The target is an Xcc1710-like domain-containing protein from Burkholderiales, possibly a single domain of it. Its binding site spans helices, strands and loops, mixing hydrophobic and charged side chains.

Target sequence: MKFQLDEPQGGNSISRHDARGVWVNGQPHTASVLVPWKGEVVAWPPSRFEELQPAHFEAIKALNPELVVFGSGARLRFPSPALWRGLVEARIGFEVMDLAAACRTYNVLASEGRNVLAALLIEG

The binder is an antibody Fv, which starts as: VH: EVQLVESGGGLIQPGGSLRLSCSASEFKIRLAAMTWVRQAPGKGLEWVSIIRIAGYSKYADSVKGRFSISRDDSRNTLYLQMNSLRAEDTAVYYCARRGPGGDGTFSYDTLDIWGQGTMVTVSS VL: QSALTQPPSASGSPGQSVTISCTGTRSDIEDLFFLSWYQQHPGKAPKLIISEYSKRPSGVPARFSGSKSGNRASLTVSGLQTEDEADYYCSSIEFDSRITVFGTGTKVTVL

Computed backbone of the complex, before any changes:
């Protein structure tokens, strides 16, 4: 039996977001996080958009998502493709949006059974 | 079979308006980035517009302010509203899906499924 | 909208090989990282034949191959057949905007 394939809800959901952070599975996160479809929510080091480095996106490959939904914070900002090019090389999709849209999009994709990961930049 | 079918082309006078439709089958357009590409008679392919999963869109400079891309997720249909049409807008218009389209077999930024096109002729 | 540069035409006899170049002329299309090739027969929609420089989707004959070197990519059609007579387009993306750009197109004629 394959445990991950049989879970109907995927395991994670983003229930709330505001200026202070996001709530994943009812738990508040006030710093940047990676929210995989299944498994633990992972702390994500960057705290400002300008601090993004390729290594931050390379760390996502180990979680093996089909698609990354990147929330750039309160405003839509596009990270240089050089930062996430490694994801595309690994056949991982990459979509950029503001934090609010990322939370909504994550929930829709996860509820449809997609192996989505939300990479949420929370600037505090 | 995953398919895209365009409709709504025809003959229109300069300054007129026309709305193109693109019906998708066997995948949900809300889960994919969708694109319009056009080809003037005897000419090459020209990108026109994209709508991404989160719902924002971009346009070629040649159509900005005149064309509007949208989708109706409940009807699984993509639209291109074309206003203030000009003779140089005469082309076959294709809709295309930008991968991954949910099956994971193609790279993220390719156009893996195309419709057969609909002809728009702008002539007085 | 920017174009990638391709030769306007190429030709060969059945059984020969034809190679088409695609060259990026702008810095925002570095290394042609997101490069694909499309085949278009007259009156038909384009069809994806190569993705990620060299990968063939299911159903594309092995005689189609792609490669790249820096900002230059190549499509080779070996063992040329009459049905390979078509227009061929390379495609990539603008670096910052991720907007699709198409090459100028190459008409392949089978003699």

Binder residues are marked HC (heavy chain) or LC (light chain), and unmarked residues belong to the target. Numbering is sequential along each chain. Initially, the HC loops reach Glu95, Met97 and Glu112, while the LC loops cover the helical stretch from Pro81 to Glu89.

All structures and binding effects here come from computation, not experiment. Each design is made from, and compared with, the best so far, called the working design.

## Design 1

What does HC Gly102Arg do in CDR-H3?

Prediction: It is predicted to strengthen binding and is carried forward. The glycine only grazes Arg114, and the arginine has no steady target partner, so the contacts do not explain the gain.

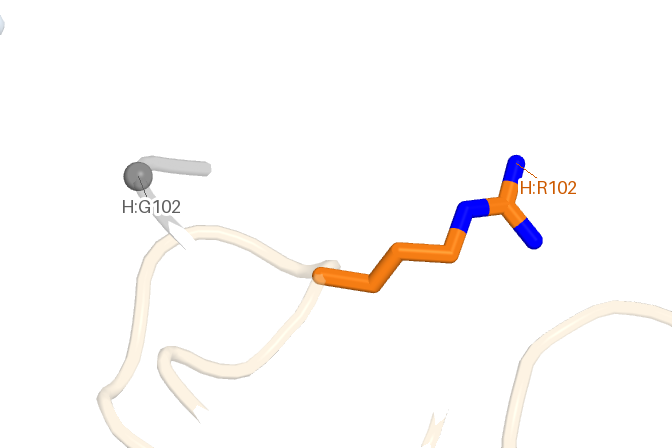
HC Gly102Arg, with the old binder overlaid on the new pose: old residue gray, new orange, and no target residue (otherwise blue) near enough to draw. These views use one predicted model apiece and draw its polar contacts as dashes; the discussion ignores those that don't recur across predictions.

## Design 2

How do HC Arg52Ile and HC Tyr56Ser fare together in CDR-H2?

Prediction: Predicted affinity decreases sharply, and neither is kept. HC Arg52 forms a salt bridge with Glu95 and HC Tyr56 rests against Leu76, but the variant cannot be placed reliably. Losing both a charge pair and an aromatic surface is a plausible cause, though their shares are unknown.

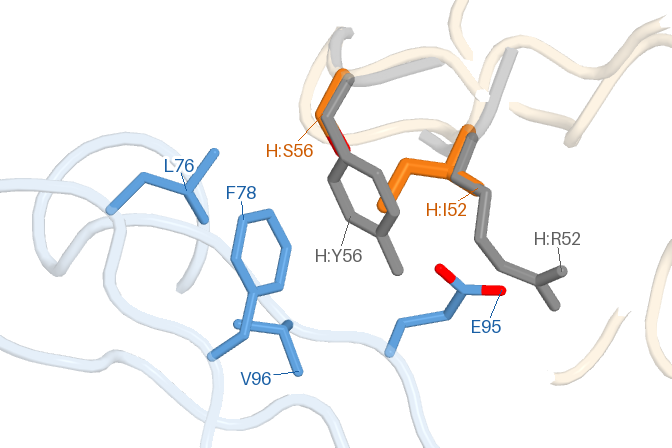
HC Arg52Ile and HC Tyr56Ser overlaid on the earlier pose, with Leu76, Phe78, Glu95 and Val96.

## Design 3

What follows from HC Phe106Lys with LC Phe95Glu?

Prediction: The pair is predicted to weaken binding and is dropped. In CDR-H3, HC Phe106 lies against Glu66, Leu67 and Arg114, whereas lysine only brushes Glu66 and Arg91. In CDR-L3, LC Phe95 covers Pro81 and Arg85, whereas glutamate holds no lasting contact. Charged side chains seem to replace this packing poorly at one or both positions.

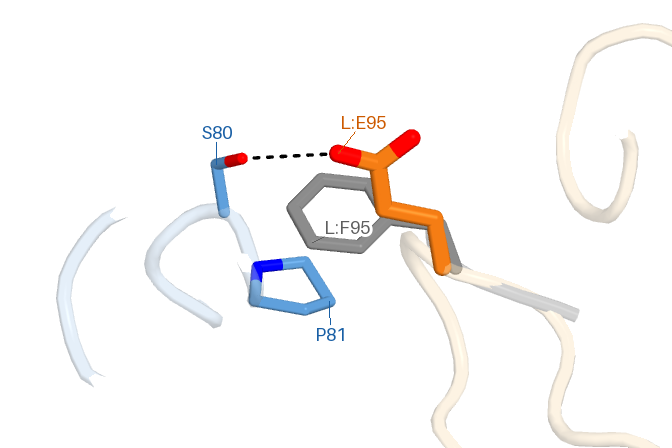
LC Phe95Glu near Ser80 and Pro81, with the old binder overlaid on the new pose.

## Design 4

What happens with HC Ile53Thr and LC Phe33Leu?

Prediction: They are predicted to destabilize the complex greatly, and the working design stands. HC Ile53 in CDR-H2 touches Glu95, and LC Phe33 in CDR-L1 lies across Arg85, Val88 and Glu89. The variant has no dependable pose. Both changes reduce nonpolar surface, so either could be responsible.

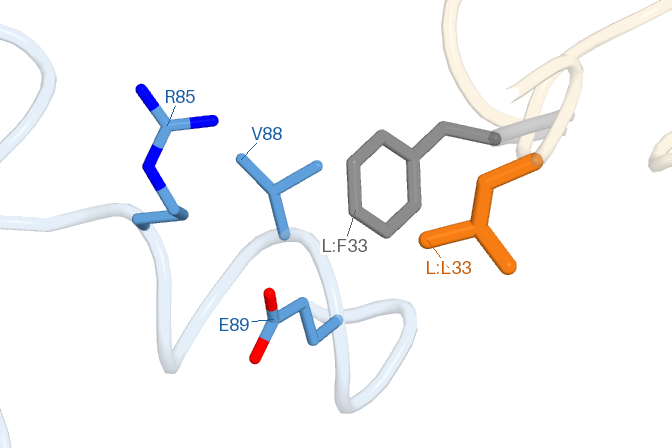
LC Phe33Leu with Arg85, Val88 and Glu89.

## Design 5

How does LC Phe33Asn fare alone?

Prediction: Predicted affinity is much lower, so phenylalanine stays. Without its ring against Arg85, Val88 and Glu89, no convincing bound arrangement emerges. A small polar amide probably cannot cover the valine and the nonpolar stems of its charged neighbors.

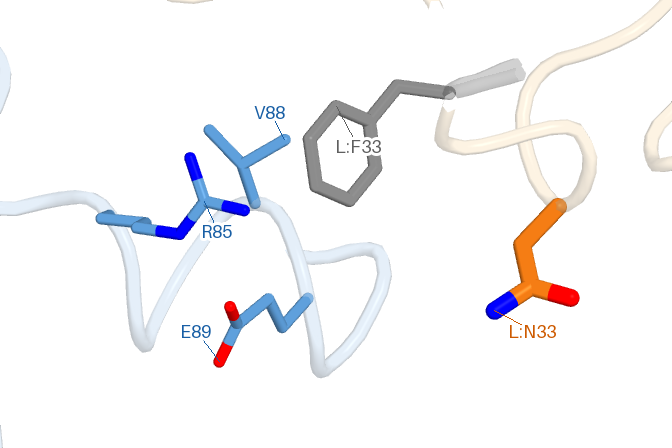
LC Phe33Asn overlaid on the earlier pose, beside Arg85, Val88 and Glu89.

## Design 6

What is the effect of LC Phe95Leu?

Prediction: It is predicted to be tolerated, with no clear gain, and is not adopted. Leucine meets Trp84 instead of Pro81 and Arg85, while LC Asp96 picks up Pro81. A smaller hydrophobic side chain apparently preserves enough packing here.

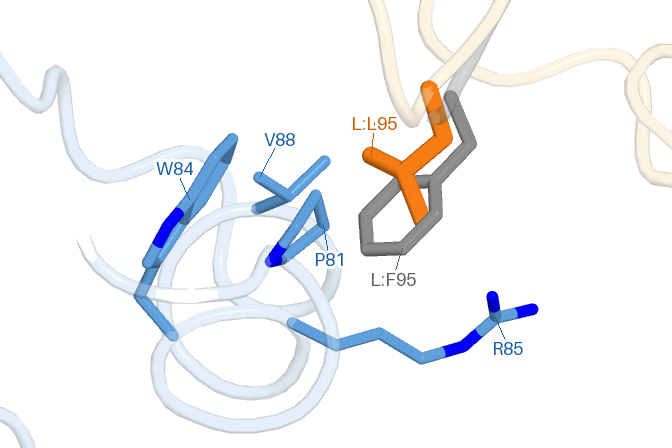
LC Phe95Leu with Pro81, Trp84, Arg85 and Val88.

## Design 7

What comes of pairing HC Tyr108Leu with LC Asp96Glu?

Prediction: Predicted affinity increases, and both join the working design. In CDR-H3, the tyrosine contacts Gly93 and Glu95, hydrogen bonding to the latter; leucine instead settles against Arg91, Ile92 and Gly93. In CDR-L3, the longer glutamate rests on Pro81, which aspartate scarcely reaches. Closer packing may outweigh the lost hydrogen bond, but neither change is tested alone.

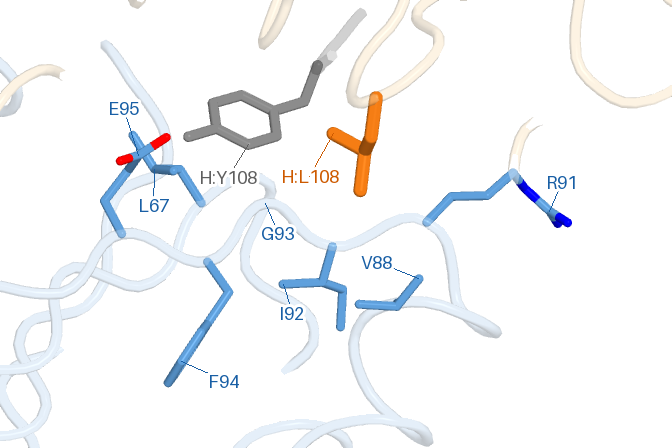
HC Tyr108Leu with target residues including Arg91, Ile92, Gly93 and Glu95.

## Design 8

How do the CDR-L1 changes LC Phe33Tyr and LC Phe34Leu fare?

Prediction: Together they are predicted to be damaging and are discarded. LC position 33 shifts its contact from Arg85 to Val88, while LC position 34 still touches Val88. Leucine may cover that valine less fully than a ring, although the pairing leaves the cause uncertain.

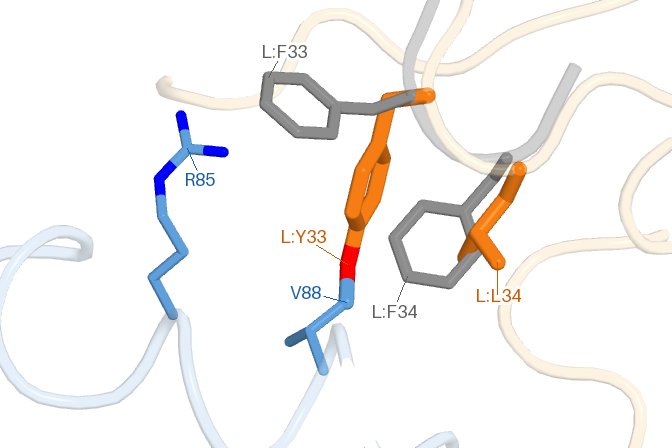
LC Phe33Tyr and LC Phe34Leu beside Arg85 and Val88.

## Design 9

What do HC Ala33Asn and HC Pro100Thr do together?

Prediction: They are predicted to strengthen binding greatly, and both are kept. Neither old residue has a steady target contact. Now the asparagine in CDR-H1 hydrogen bonds to Glu95 and the threonine in CDR-H3 to Arg114, although HC Leu108 loses Ile92. Giving two charged target residues polar partners probably explains the gain, which belongs to the pair.

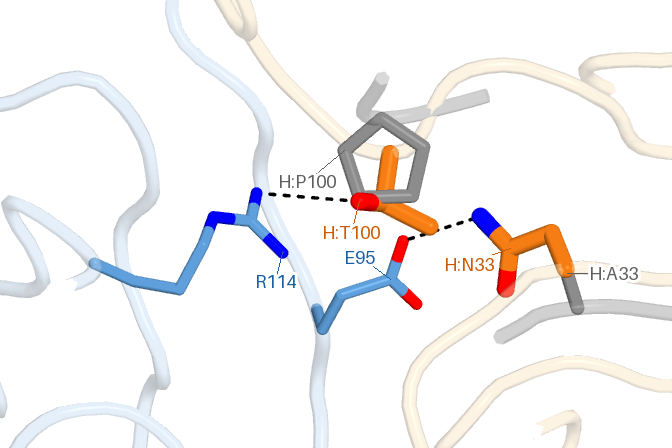
HC Ala33Asn and HC Pro100Thr with Glu95 and Arg114.

## Design 10

What does LC Phe33Tyr do by itself?

Prediction: Predicted affinity is about the same, and the change is not kept. In the current working design, LC Phe33 leans on Arg91 and shares a backbone hydrogen bond with it. Tyrosine instead hydrogen bonds to Arg85 and touches Val88, apparently an even exchange.

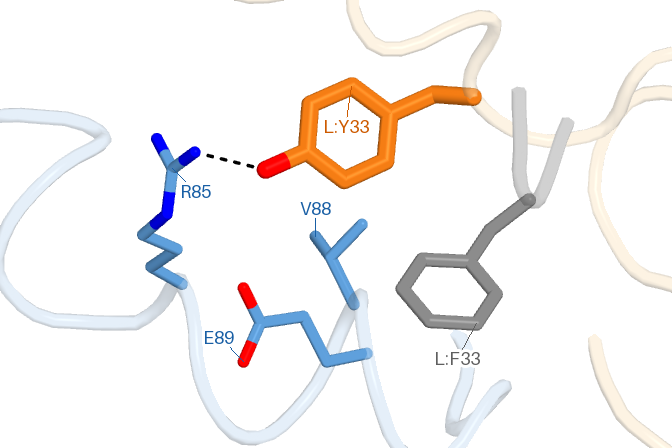
LC Phe33Tyr near Arg85, Val88 and Glu89, with the old binder overlaid on the new pose.

## Design 11

How does LC Arg98Tyr in CDR-L3 affect the complex?

Prediction: It is predicted to destabilize the complex, so arginine stays. Arginine lies against Trp84 and hydrogen bonds to the Phe94 backbone. Tyrosine contacts Phe78, Pro81 and Trp84, with hydrogen bonds to Trp84 and the Pro79 backbone; elsewhere, HC Lys28 loses its packing against Glu112. The new contacts seem not to repay those losses.

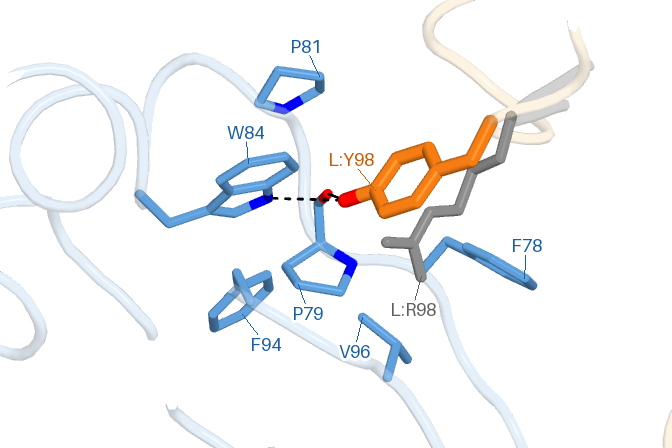
LC Arg98Tyr near Phe78, Pro79, Pro81, Trp84 and Phe94, with the old binder overlaid on the new pose.

## Design 12

What happens when LC Phe33Tyr and LC Phe95Leu are combined?

Prediction: Predicted affinity is lower, and the pair is dropped. LC position 33 trades Arg91 for Arg85, while LC position 95 keeps Pro81 and Trp84 but releases Arg85 and Val88. HC Thr100 also loses its bond to Arg114, and HC Arg102 its packing against Glu66. Two changes that are separately tolerated may together shift the binder enough to disturb CDR-H3.

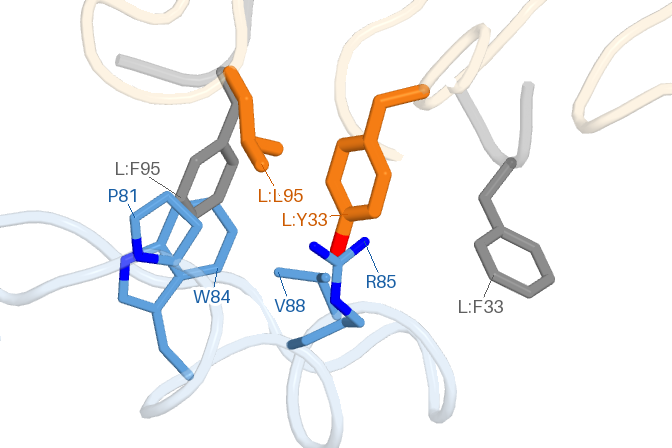
LC Phe33Tyr and LC Phe95Leu near Pro81, Trp84, Arg85 and Val88, with the old binder overlaid on the new pose.

## Design 13

What is the effect of HC Ile53Leu?

Prediction: Predicted affinity is essentially unchanged, and isoleucine remains. Both isomers sit against Glu95, suggesting that either shape fits. Elsewhere, LC Phe34 gains contact with Arg91 while HC Lys28 loses packing against Glu112.

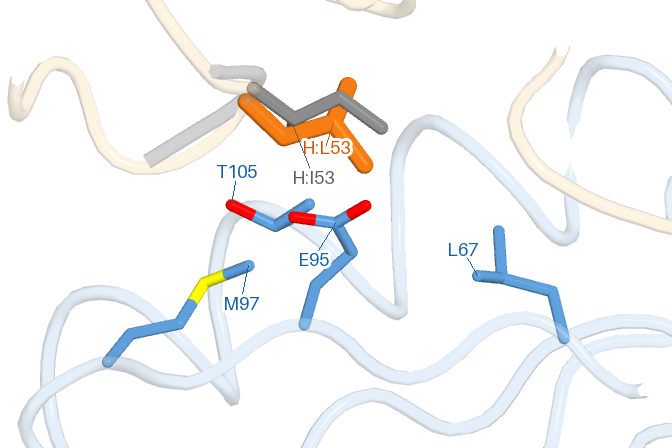
HC Ile53Leu with Leu67, Glu95, Met97 and Thr105.

## Design 14

How does HC Phe106Gly fare alongside LC Phe95Leu?

Prediction: The pair is predicted to be tolerated, without benefit, and is not adopted. HC Phe106 has no steady target contact in this working design, nor does glycine, which may be why the ring is dispensable. LC Leu95 retains Pro81 and Trp84 while giving up Arg85 and Val88.

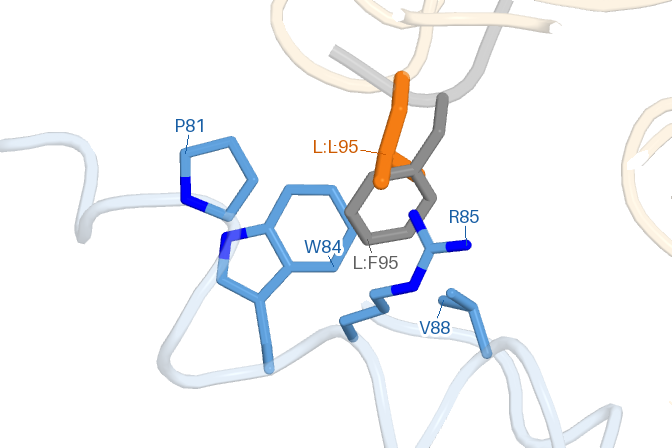
LC Phe95Leu beside Pro81, Trp84, Arg85 and Val88.

## Design 15

What results from HC Ile53Leu with LC Phe95Leu?

Prediction: Predicted affinity holds roughly level, and the working design stands. HC Leu53 keeps the Glu95 contact, and LC Leu95 again covers only Pro81 and Trp84. LC Phe33 gains packing against Glu89, perhaps offsetting the smaller footprint.

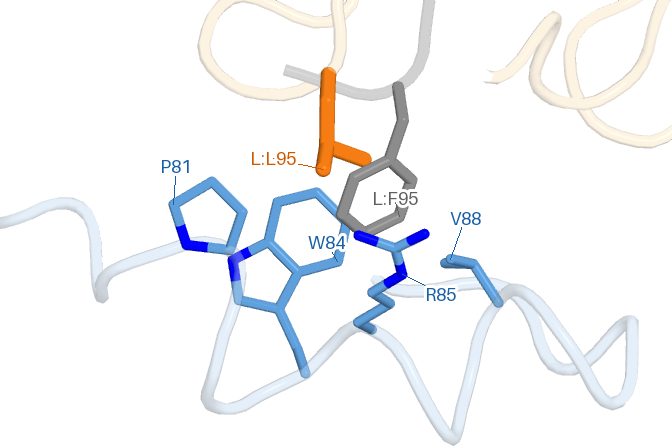
LC Phe95Leu shown with Pro81, Trp84, Arg85 and Val88.

## Design 16

What about HC Ile53Leu with LC Phe33Tyr?

Prediction: Predicted affinity is similar, and neither is carried forward. HC Leu53 still meets Glu95. LC Tyr33 leaves Arg91 to hydrogen bond with Arg85 and Glu89, also resting on the latter, while LC Phe34 takes up Arg91. The contacts appear redistributed without net benefit.

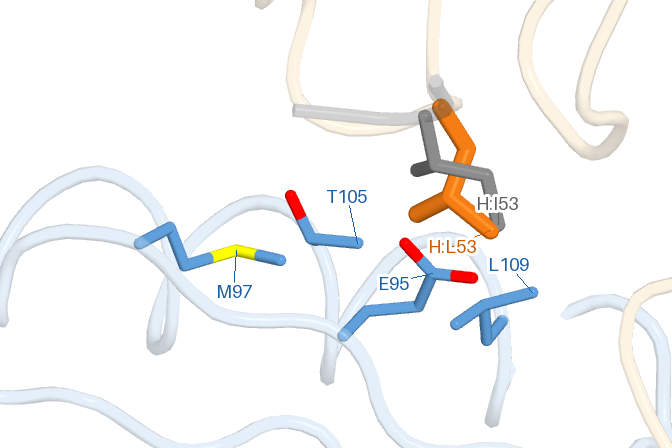
HC Ile53Leu with Glu95, Met97, Thr105 and Leu109.

## Design 17

What do HC Asn33His and LC Phe33Tyr do together?

Prediction: They are predicted to be tolerated, with no advantage, and are not kept. Histidine preserves the hydrogen bond to Glu95 and adds packing there, suggesting that another donor can serve. LC Tyr33 again exchanges Arg91 for Arg85 and Glu89, LC Phe34 gains Arg91, and LC Phe95 loses Pro81.

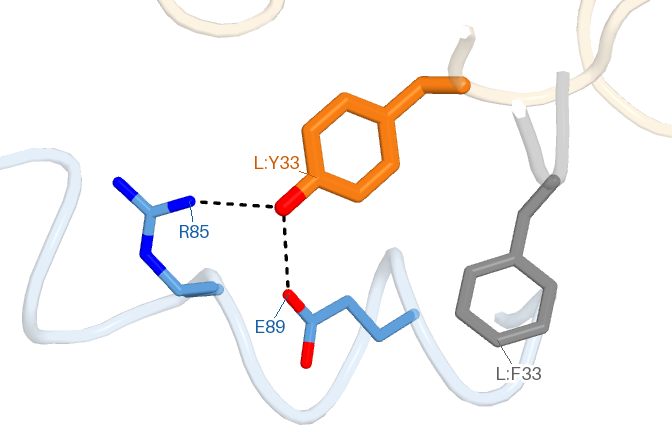
LC Phe33Tyr with Arg85 and Glu89.

## What the predictions favor

Design 9 is the best overall, with a confidently modelled interface and much higher predicted affinity than the start. It carries HC Ala33Asn, HC Pro100Thr, HC Gly102Arg, HC Tyr108Leu and LC Asp96Glu.

Final sequence: VH: EVQLVESGGGLIQPGGSLRLSCSASEFKIRLANMTWVRQAPGKGLEWVSIIRIAGYSKYADSVKGRFSISRDDSRNTLYLQMNSLRAEDTAVYYCARRGTGRDGTFSLDTLDIWGQGTMVTVSS VL: QSALTQPPSASGSPGQSVTISCTGTRSDIEDLFFLSWYQQHPGKAPKLIISEYSKRPSGVPARFSGSKSGNRASLTVSGLQTEDEADYYCSSIEFESRITVFGTGTKVTVL

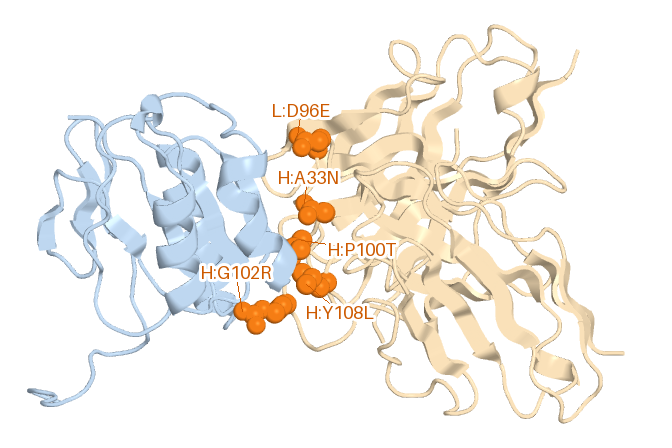
The final complex, with the target pale blue, the binder pale orange and side chains that differ from the start as orange spheres.

The predictions favor polar partners for the target's charges. Glu95 takes a salt bridge from HC Arg52 and a hydrogen bond from asparagine or histidine at HC position 33, with isoleucine or leucine alongside at HC position 53. Arg114 pairs with HC Thr100 and HC Asp103, and in the final model HC Arg102 reaches the loop from Asn64 to Glu66. Salt bridges also join HC Lys28 to Glu112, LC Asp31 to Arg85 and LC Glu52 to Arg91, though no change tests them directly.

From Pro81 to Phe94, the predictions favor packing: an aromatic ring at LC position 33, phenylalanine or leucine at LC position 95, and arginine over tyrosine at LC position 98. LC Phe34 and HC Leu108 also contact this stretch, with support only from paired changes.

The predictions argue against a small polar residue at LC position 33, against removing HC Arg52 and HC Tyr56 together, and against charging HC position 106 and LC position 95 together. They also caution against assuming that tolerated changes combine safely, since LC Phe33Tyr with LC Phe95Leu lowers predicted affinity.